# Substitutions in a nanobody against a muconolactone isomerase domain-containing protein

## Target surface and starting design

The binder, a 116-residue nanobody, covers a patch made of helix faces and adjoining loops, on which greasy side chains sit among polar and charged ones. The target is the muconolactone isomerase domain-containing protein from unclassified Chloroflexota. All structures and binding effects described here were computed, not measured in the laboratory.

Target sequence: MQFLVLTKAGTTNLPPQVMLQLVRQTFEMVLEKREPRIKQAFSFAGERAGAFIIEAGSAEELSDIVSNLPFSGVVDVSIHALTTTEQALKTIKNAEQRVAQMAPAMGR

Starting nanobody sequence: QVQLQESGGGLVQPGGSLRLSCAASGDVSSIFQMGWYRQSPGKQRELVATILDNGKTNHVYSVKGRFTISRENAKNAWYLQMNSLKPEDTGVYYCHALLLSGAESWGQGTQVTVSS

Co-folded model of the target and the binder:
Amino acid sequence: MQFLVLTKAGTTNLPPQVMLQLVRQTFEMVLEKREPRIKQAFSFAGERAGAFIIEAGSAEELSDIVSNLPFSGVVDVSIHALTTTEQALKTIKNAEQRVAQMAPAMGR
Amino acid sequence: QVQLQESGGGLVQPGGSLRLSCAASGDVSSIFQMGWYRQSPGKQRELVATILDNGKTNHVYSVKGRFTISRENAKNAWYLQMNSLKPEDTGVYYCHALLLSGAESWGQGTQVTVSS
Repeated sequence: MQFLVLTKAGTTNLPPQVMLQLVRQTFEMVLEKREPRIKQAFSFAGERAGAFIIEAGSAEELSDIVSNLPFSGVVDVSIHALTTTEQALKTIKNAEQRVAQMAPAMGR
Repeated sequence: QVQLQESGGGLVQPGGSLRLSCAASGDVSSIFQMGWYRQSPGKQRELVATILDNGKTNHVYSVKGRFTISRENAKNAWYLQMNSLKPEDTGVYYCHALLLSGAESWGQGTQVTVSS
């Protein structure tokens, strides 16, 4: 299962130099593929934020991956479970069929 | 300033165990993060594990479940317990301190060799 994990600079009392070193350690870990369950990583241009595409089999595994990042204690994290556009289309088509099947009963 | 000195390296067979120690002296109260890095032959120095002043730990995937970073505050000492050692764990292991100032300190390194 894939997750989009967004990170941004949080409210912290840490000096900027310490924050930058934790960020560097995290980027090096990701770029050197030392956490292979992170499949892609991005930095936002013009923003102190980033994104990870992570494969995990459970919420527990995902939490373990995220909490194990060197900067996890000093960034704000939001997590979004992902599906594919193909699966989303199937869901929409099923919903269209249900609505169409209900229309004669609702036309009263 | 912080001074770091590693010990506990050596030659060990695959599947064996070692415990690395890092003793810190100087301004140890300013340490925010301690870490272990390793440098394998022909490769760049890479992070292995970290521990924050609040006790939170991080371990890279290749050592998770096998290596454990810990600290003993009373002795200003940090440890890396290395179990189930593999030949790819061979390298020079360095203790690293990140201070609240942003300054870093490194130990001299200790050789770990895992071979049959």

Residues are numbered sequentially along each chain. On the target, Val18, Gln21, Leu22 and Gln25 lie along a helix, flanked by the loop residues Leu14 and Pro15. Asn68, Leu69 and Pro70 form a second area, and Glu32, Arg34, Glu35 and Arg37 a charged edge. In the starting model, the binder's Phe32 (CDR1) packed on Leu14, Val18 and Leu22, while its CDR2 faced Asn68 and its CDR3 faced Gln21. Framework residues, notably Tyr61, met the charged edge. Each variant below was compared with the parent, the best design at that point.

## 1. H59G

His59 lies in CDR2, where its backbone hydrogen-bonded to the target's Asn68. With H59G in place, engagement with the target was predicted to be preserved, at about the parent's level, and the parent was kept. Gly59 made the same backbone hydrogen bond, while the binder's Lys64 lost its unfavorable proximity to the target's Arg37. The bond does not depend on a side chain, which probably explains why removing the imidazole mattered little.

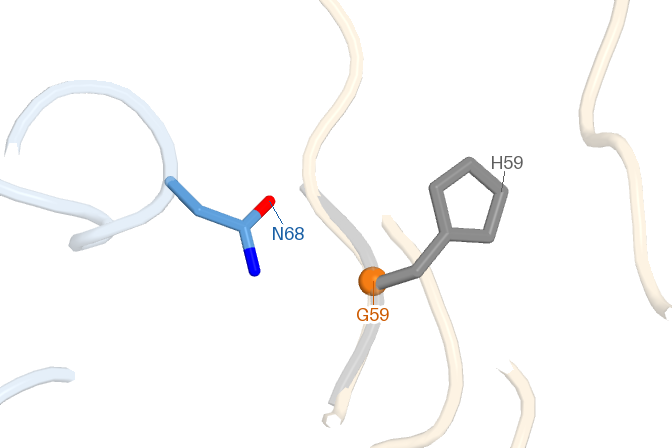
Close-up of H59G with the target's Asn68; the old side chain is gray, the new one orange and the target's residues blue. Only one of the repeated predictions is pictured each time, with dashes for its possible hydrogen bonds; only those that persist from model to model count as bonds in the text.

## 2. T50Y

Thr50, also in CDR2, made only slight contact with the target's Gln25. Relative to the parent, T50Y was predicted to make the interaction much weaker, and it was not carried forward. The model gave no reliable placement for Tyr50, so no new contacts can be read. Tyrosine is far larger than threonine, and its bulk may not have been accommodated here.

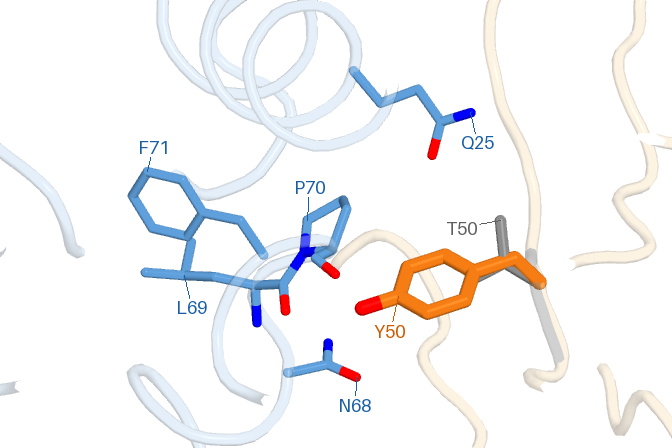
Close-up of T50Y, laid onto the parent's pose, near the target's Gln25, Asn68, Leu69, Pro70 and Phe71.

## 3. F32Y + L100Y

This variant joined a CDR1 substitution to one in CDR3. Phe32 packed on the target's Leu14, Val18 and Leu22; Leu100 lightly touched Leu14, Pro15 and Val18. The affinity flag for F32Y + L100Y was down: binding was predicted to be worse, and the parent stayed. Tyr32 kept all three of its predecessor's contacts and Tyr100 packed on Leu14, so the contacts do not explain the loss. Added polarity in greasy surroundings is one possible cause, but the two effects were not separated.

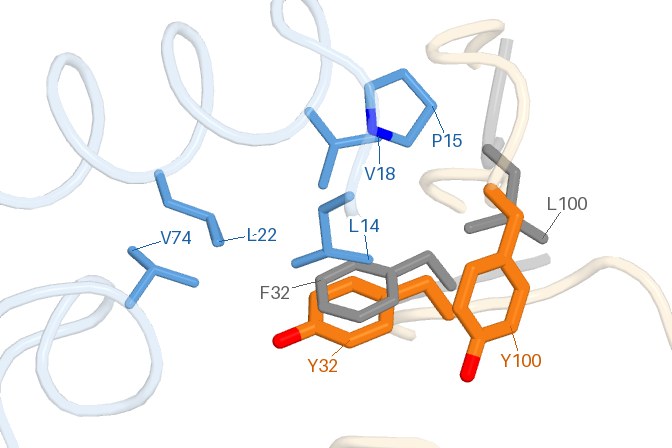
Close-up of F32Y and L100Y with the target's Leu14, Pro15, Val18, Leu22 and Val74.

## 4. N54D + L100S

Asn54 in CDR2 had no steady contact with the target, whereas Leu100 in CDR3 lightly touched Leu14, Pro15 and Val18. With N54D + L100S present, the binder's hold on the target was predicted to loosen greatly, and the variant was dropped. Neither new residue was placed with confidence. Serine offers less apolar surface than leucine, which may have contributed, but the new charge at position 54 cannot be excluded.

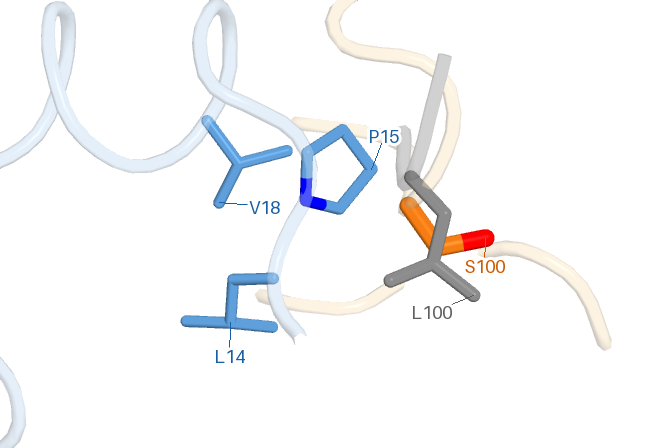
Close-up of L100S with the target's Leu14, Pro15 and Val18.

## 5. L100I + E104I

Both substitutions fell in CDR3. Leu100 touched Leu14, Pro15 and Val18 only lightly. Glu104 packed on and hydrogen-bonded to the target's Gln21 and formed a salt bridge with its Arg24. In a word, L100I + E104I was predicted to be better, and it became the new parent. Ile100 packed on Pro15 and Ile104 on Gln21, although the salt bridge, the Glu104 hydrogen bond and a backbone hydrogen bond from the binder's Gly102 to Gln21 all disappeared. Apolar packing may have outweighed those polar contacts; this pair alone does not show which substitution helped.

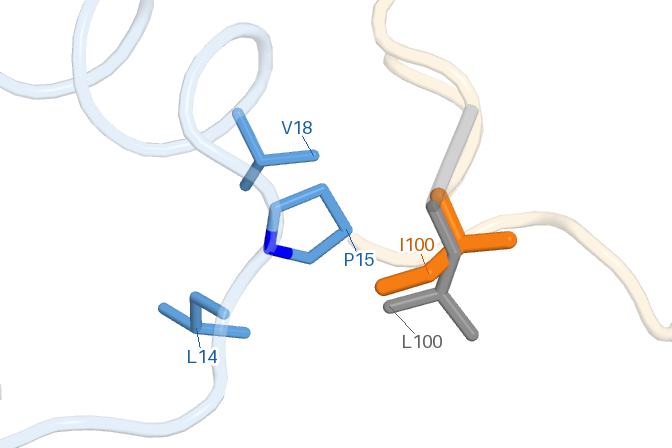
Close-up of L100I with the target's Leu14, Pro15 and Val18.

## 6. L98T + S101T

Leu98 in CDR3 packed on the target's Gln21, and nearby Ser101 grazed Gln17. Against the target, the L98T + S101T variant was predicted to perform far worse than the parent, which was retained. Neither threonine had a dependable modelled position. Replacing leucine with a smaller, more polar side chain may have cost packing, though the share due to S101T is unknown.

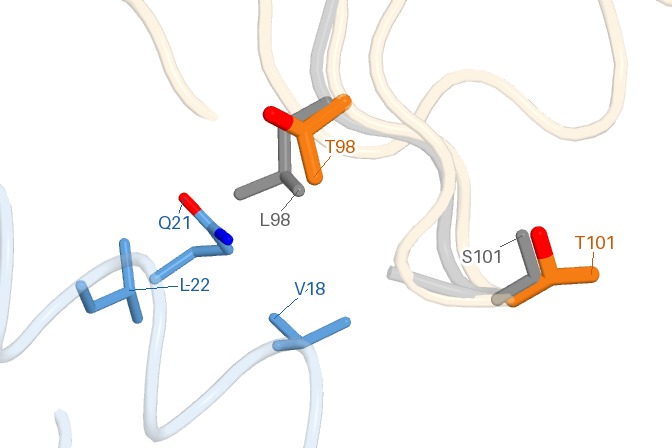
Close-up of L98T and S101T, laid onto the parent's pose, near the target's Val18, Gln21 and Leu22.

## 7. N58I

Asn58 in CDR2 packed on the target's Asn68 and Pro70, and its side chain hydrogen-bonded to the backbone of Asn68. With N58I in place, engagement was predicted to be severely impaired, and the substitution was not adopted. The model did not settle on a trustworthy pose for Ile58. Isoleucine cannot make the side-chain hydrogen bond, a plausible part of the loss in this parent, which carried Leu52.

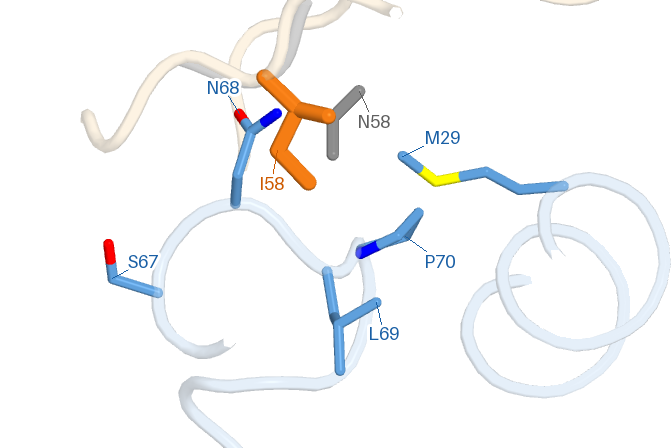
Close-up of N58I, laid onto the parent's pose, near the target's Met29, Ser67, Asn68, Leu69 and Pro70.

## 8. I100L

Ile100 packed on the target's Pro15. Relative to the parent, I100L was predicted to make the interaction neither stronger nor weaker, and the parent was unchanged. Leu100 made only light contact with Pro15 and Val18. The two side chains are similar in size and equally apolar, which likely explains the small effect.

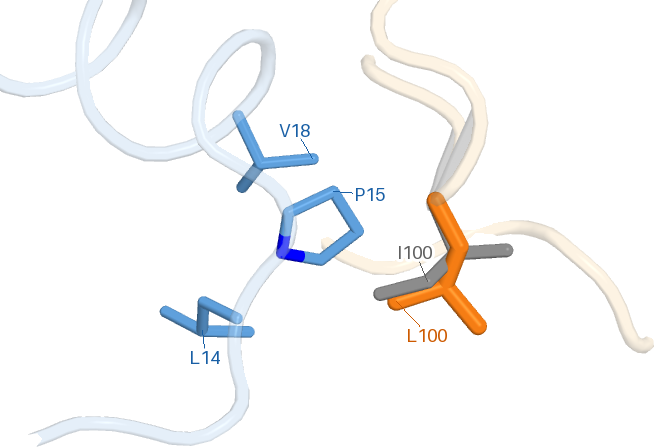
Close-up of I100L with the target's Leu14, Pro15 and Val18.

## 9. I104E

Ile104 packed on the target's Gln21. The affinity flag for I104E was down, with binding predicted to be worse, so Ile104 stayed. Glu104 packed on Gln21, hydrogen-bonded to it and formed a salt bridge with Arg24. More polar contacts thus came with weaker predicted binding, perhaps because burying a charged side chain carries a cost that these contacts did not repay.

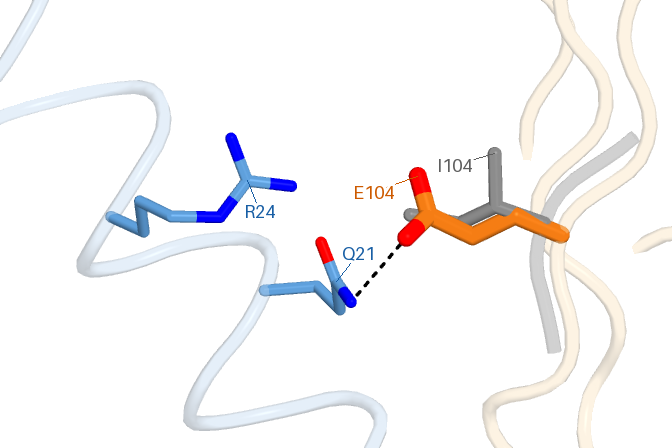
Close-up of I104E with the target's Gln21 and Arg24.

## 10. L52F

Leu52 in CDR2 had no steady contact with the target. With L52F present, the binder's hold was predicted to tighten, and this variant became the new parent. Phe52 packed on the target's Leu22, while the binder's Phe32 no longer did. The larger aromatic side chain probably reached an apolar surface that leucine had left unused.

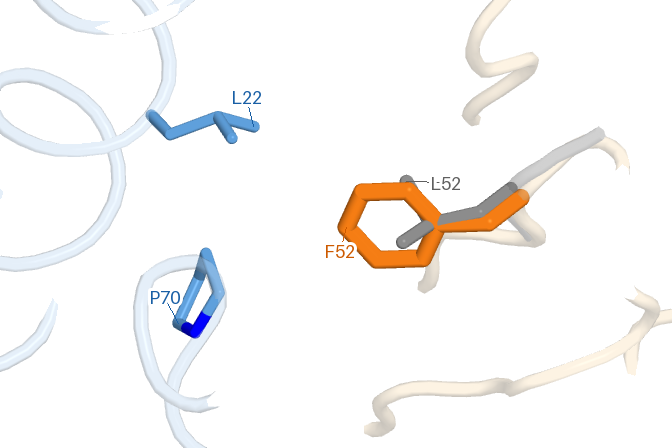
Close-up of L52F with the target's Leu22 and Pro70.

## 11. I100K + S101Y

Ile100 packed on the target's Pro15, and its neighbor Ser101 lightly touched Gln17 and Val18. In a word, I100K + S101Y was predicted to be much worse, and the parent was kept. No contacts could be assigned with confidence to either new residue. A charged lysine suits an apolar neighborhood poorly and tyrosine adds bulk; either could have contributed.

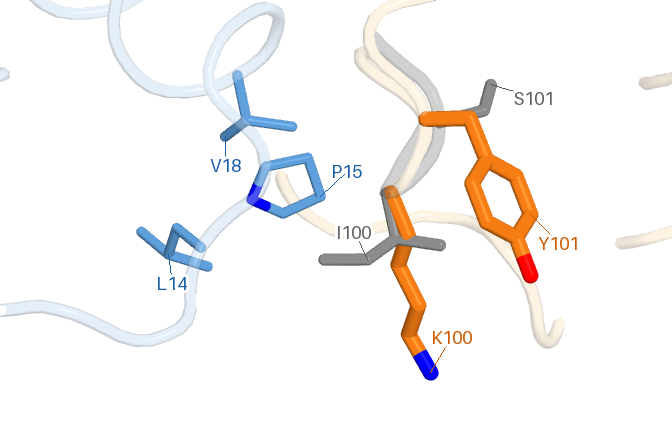
Close-up of I100K and S101Y, laid onto the parent's pose, near the target's Leu14, Pro15 and Val18.

## 12. F52I + N58Y

Two CDR2 positions changed together. Phe52 packed on the target's Leu22; Asn58 packed on Asn68, and its side chain hydrogen-bonded to the backbone of Asn68 and Leu69. Against the target, the F52I + N58Y variant was predicted to perform far worse than the parent and was set aside. The modelled positions of both new residues were uncertain. Losing the aromatic ring at 52 and adding bulk at 58 are both possible causes.

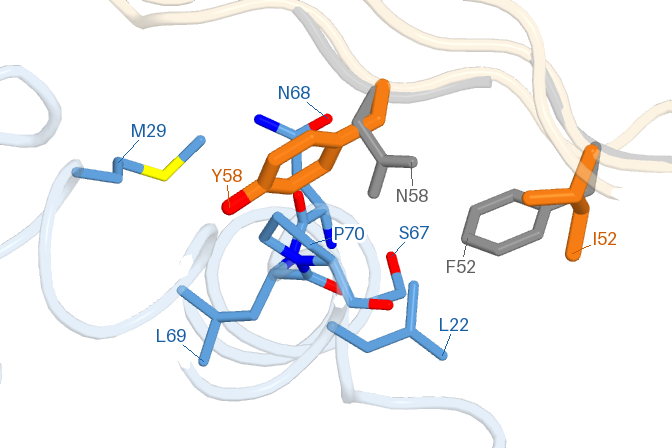
Close-up of F52I and N58Y, laid onto the parent's pose, near the target's Leu22, Met29, Ser67, Asn68, Leu69 and Pro70.

## 13. Q33T

Gln33 in CDR1 hydrogen-bonded to the target's Gln25. With Q33T in place, engagement was predicted to be severely impaired, and Gln33 was retained. Thr33 had no well-defined pose. Threonine is polar but shorter, so it may have been unable to replace the glutamine's hydrogen bond.

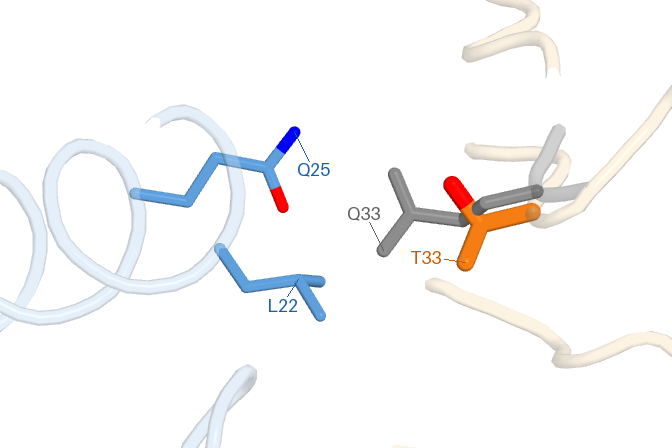
Close-up of Q33T with the target's Leu22 and Gln25.

## 14. N58I

This substitution was made again, now in a parent carrying Phe52. Asn58 packed on the target's Asn68 and hydrogen-bonded through its side chain to the backbone of Asn68 and Leu69. Relative to the parent, N58I was predicted to make the interaction stronger, and it was carried forward. Ile58 packed on Asn68 and Pro70, Phe52 also reached Pro70, and Phe32 regained Leu22. This shared apolar packing may have compensated for the lost hydrogen bonds, as it could not be seen to do alongside Leu52.

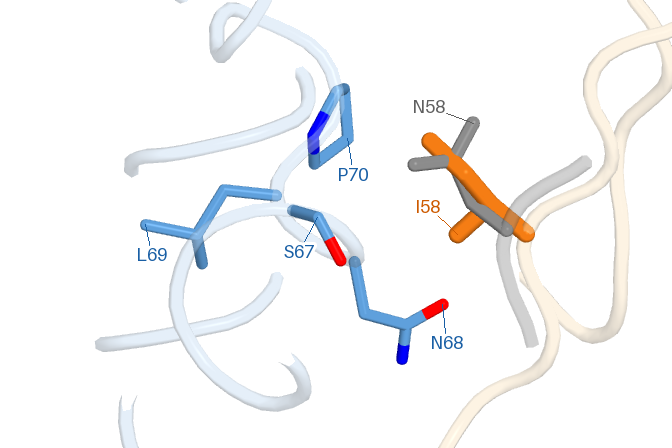
Close-up of N58I with the target's Ser67, Asn68, Leu69 and Pro70.

## 15. I104V

Ile104 packed on the target's Gln21. The affinity flag for I104V was flat, with binding predicted to be about equal, and the parent remained in place. Val104 also packed on Gln21. Both side chains are branched and apolar, so the slightly smaller one probably served nearly as well.

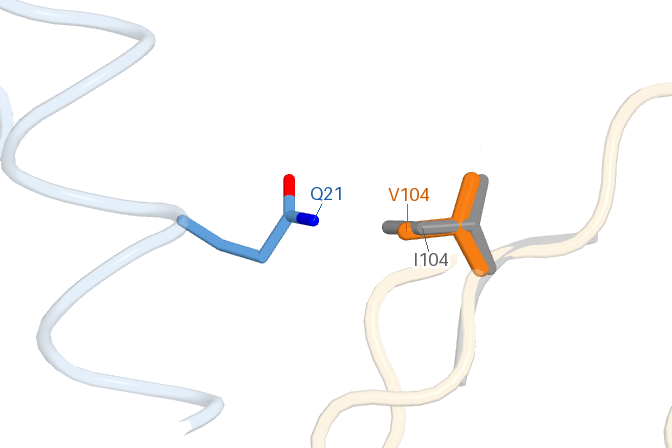
Close-up of I104V with the target's Gln21.

## 16. F32L + H59W

Phe32 packed on the target's Leu14, Val18 and Leu22, and the backbone of His59 hydrogen-bonded to Asn68. With F32L + H59W present, the binder's hold was predicted to loosen greatly, and neither substitution was kept. Neither Leu32 nor Trp59 was placed reliably. Leucine lacks phenylalanine's aromatic surface and tryptophan is much bulkier than histidine, but their contributions were not separated.

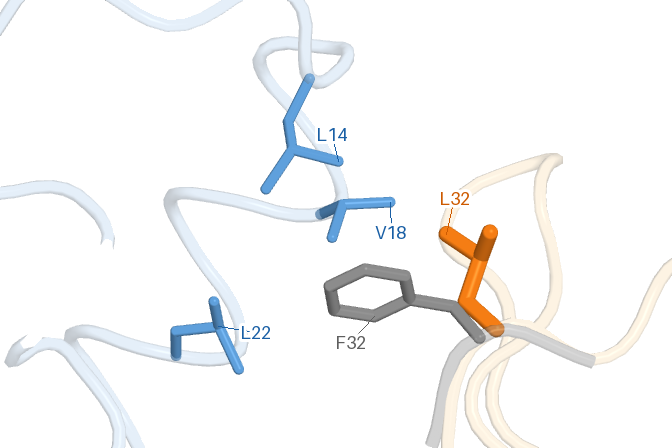
Close-up of F32L, laid onto the parent's pose, near the target's Leu14, Val18 and Leu22.

## 17. G102D

Gly102 in CDR3 lightly touched the target's Gln17, Val18 and Gln21. In a word, G102D was predicted to be much worse, and the parent was kept. Asp102 had no clear modelled placement. Aspartate brings both a side chain and a negative charge to a spot that had neither, and either may have been unwelcome.

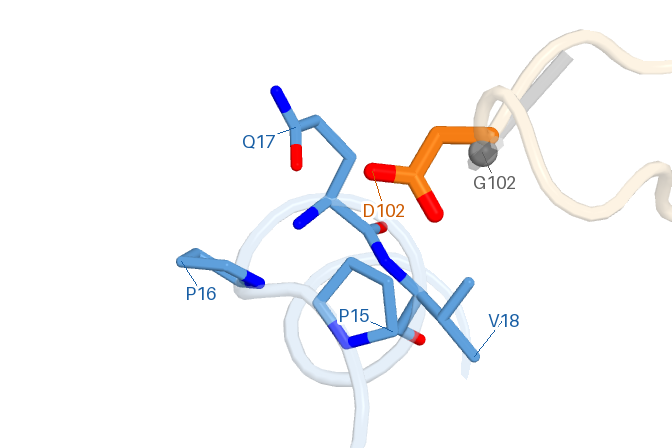
Close-up of G102D, laid onto the parent's pose, near the target's Pro15, Pro16, Gln17 and Val18.

## Final design

The best design overall was the variant from section 14, carrying L52F, N58I, L100I and E104I. It was predicted to bind far better than the starting nanobody, with a confidently modelled interface.

Final nanobody sequence: QVQLQESGGGLVQPGGSLRLSCAASGDVSSIFQMGWYRQSPGKQRELVATIFDNGKTIHVYSVKGRFTISRENAKNAWYLQMNSLKPEDTGVYYCHALLISGAISWGQGTQVTVSS

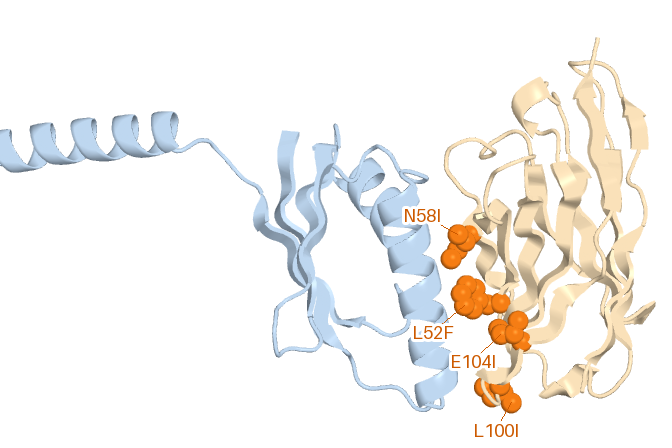
The whole final complex, with the target pale blue, the binder pale orange and the side chains that differ from the start shown as orange spheres.

## What this target wants from a binder

The predictions favor apolar side chains against the target's greasy patches. At binder position 52, phenylalanine was favored over leucine, reaching Leu22 and later Pro70. Position 58 depended on that partner: isoleucine was favored beside Phe52 but strongly disfavored beside Leu52, so the two are best designed together.

In CDR3, position 104 favored isoleucine or valine over glutamate, despite glutamate's extra polar contacts. Position 100 accepted leucine or isoleucine equally; tyrosine, serine and lysine appeared there only in losing pairs, so the evidence against them is suggestive. The same caution applies to keeping Leu98 and Phe32.

Polar contacts still mattered where they were specific. Gln33, which bonds to the target's Gln25, was strongly favored over threonine. Position 59 tolerated glycine, consistent with its backbone contact. Bulk at position 50 and an aspartate at position 102 are best avoided. Lys56 and Tyr61 kept their modelled contacts with the Ser67–Ser72 region and the charged edge, respectively, but were never varied, so their importance remains untested.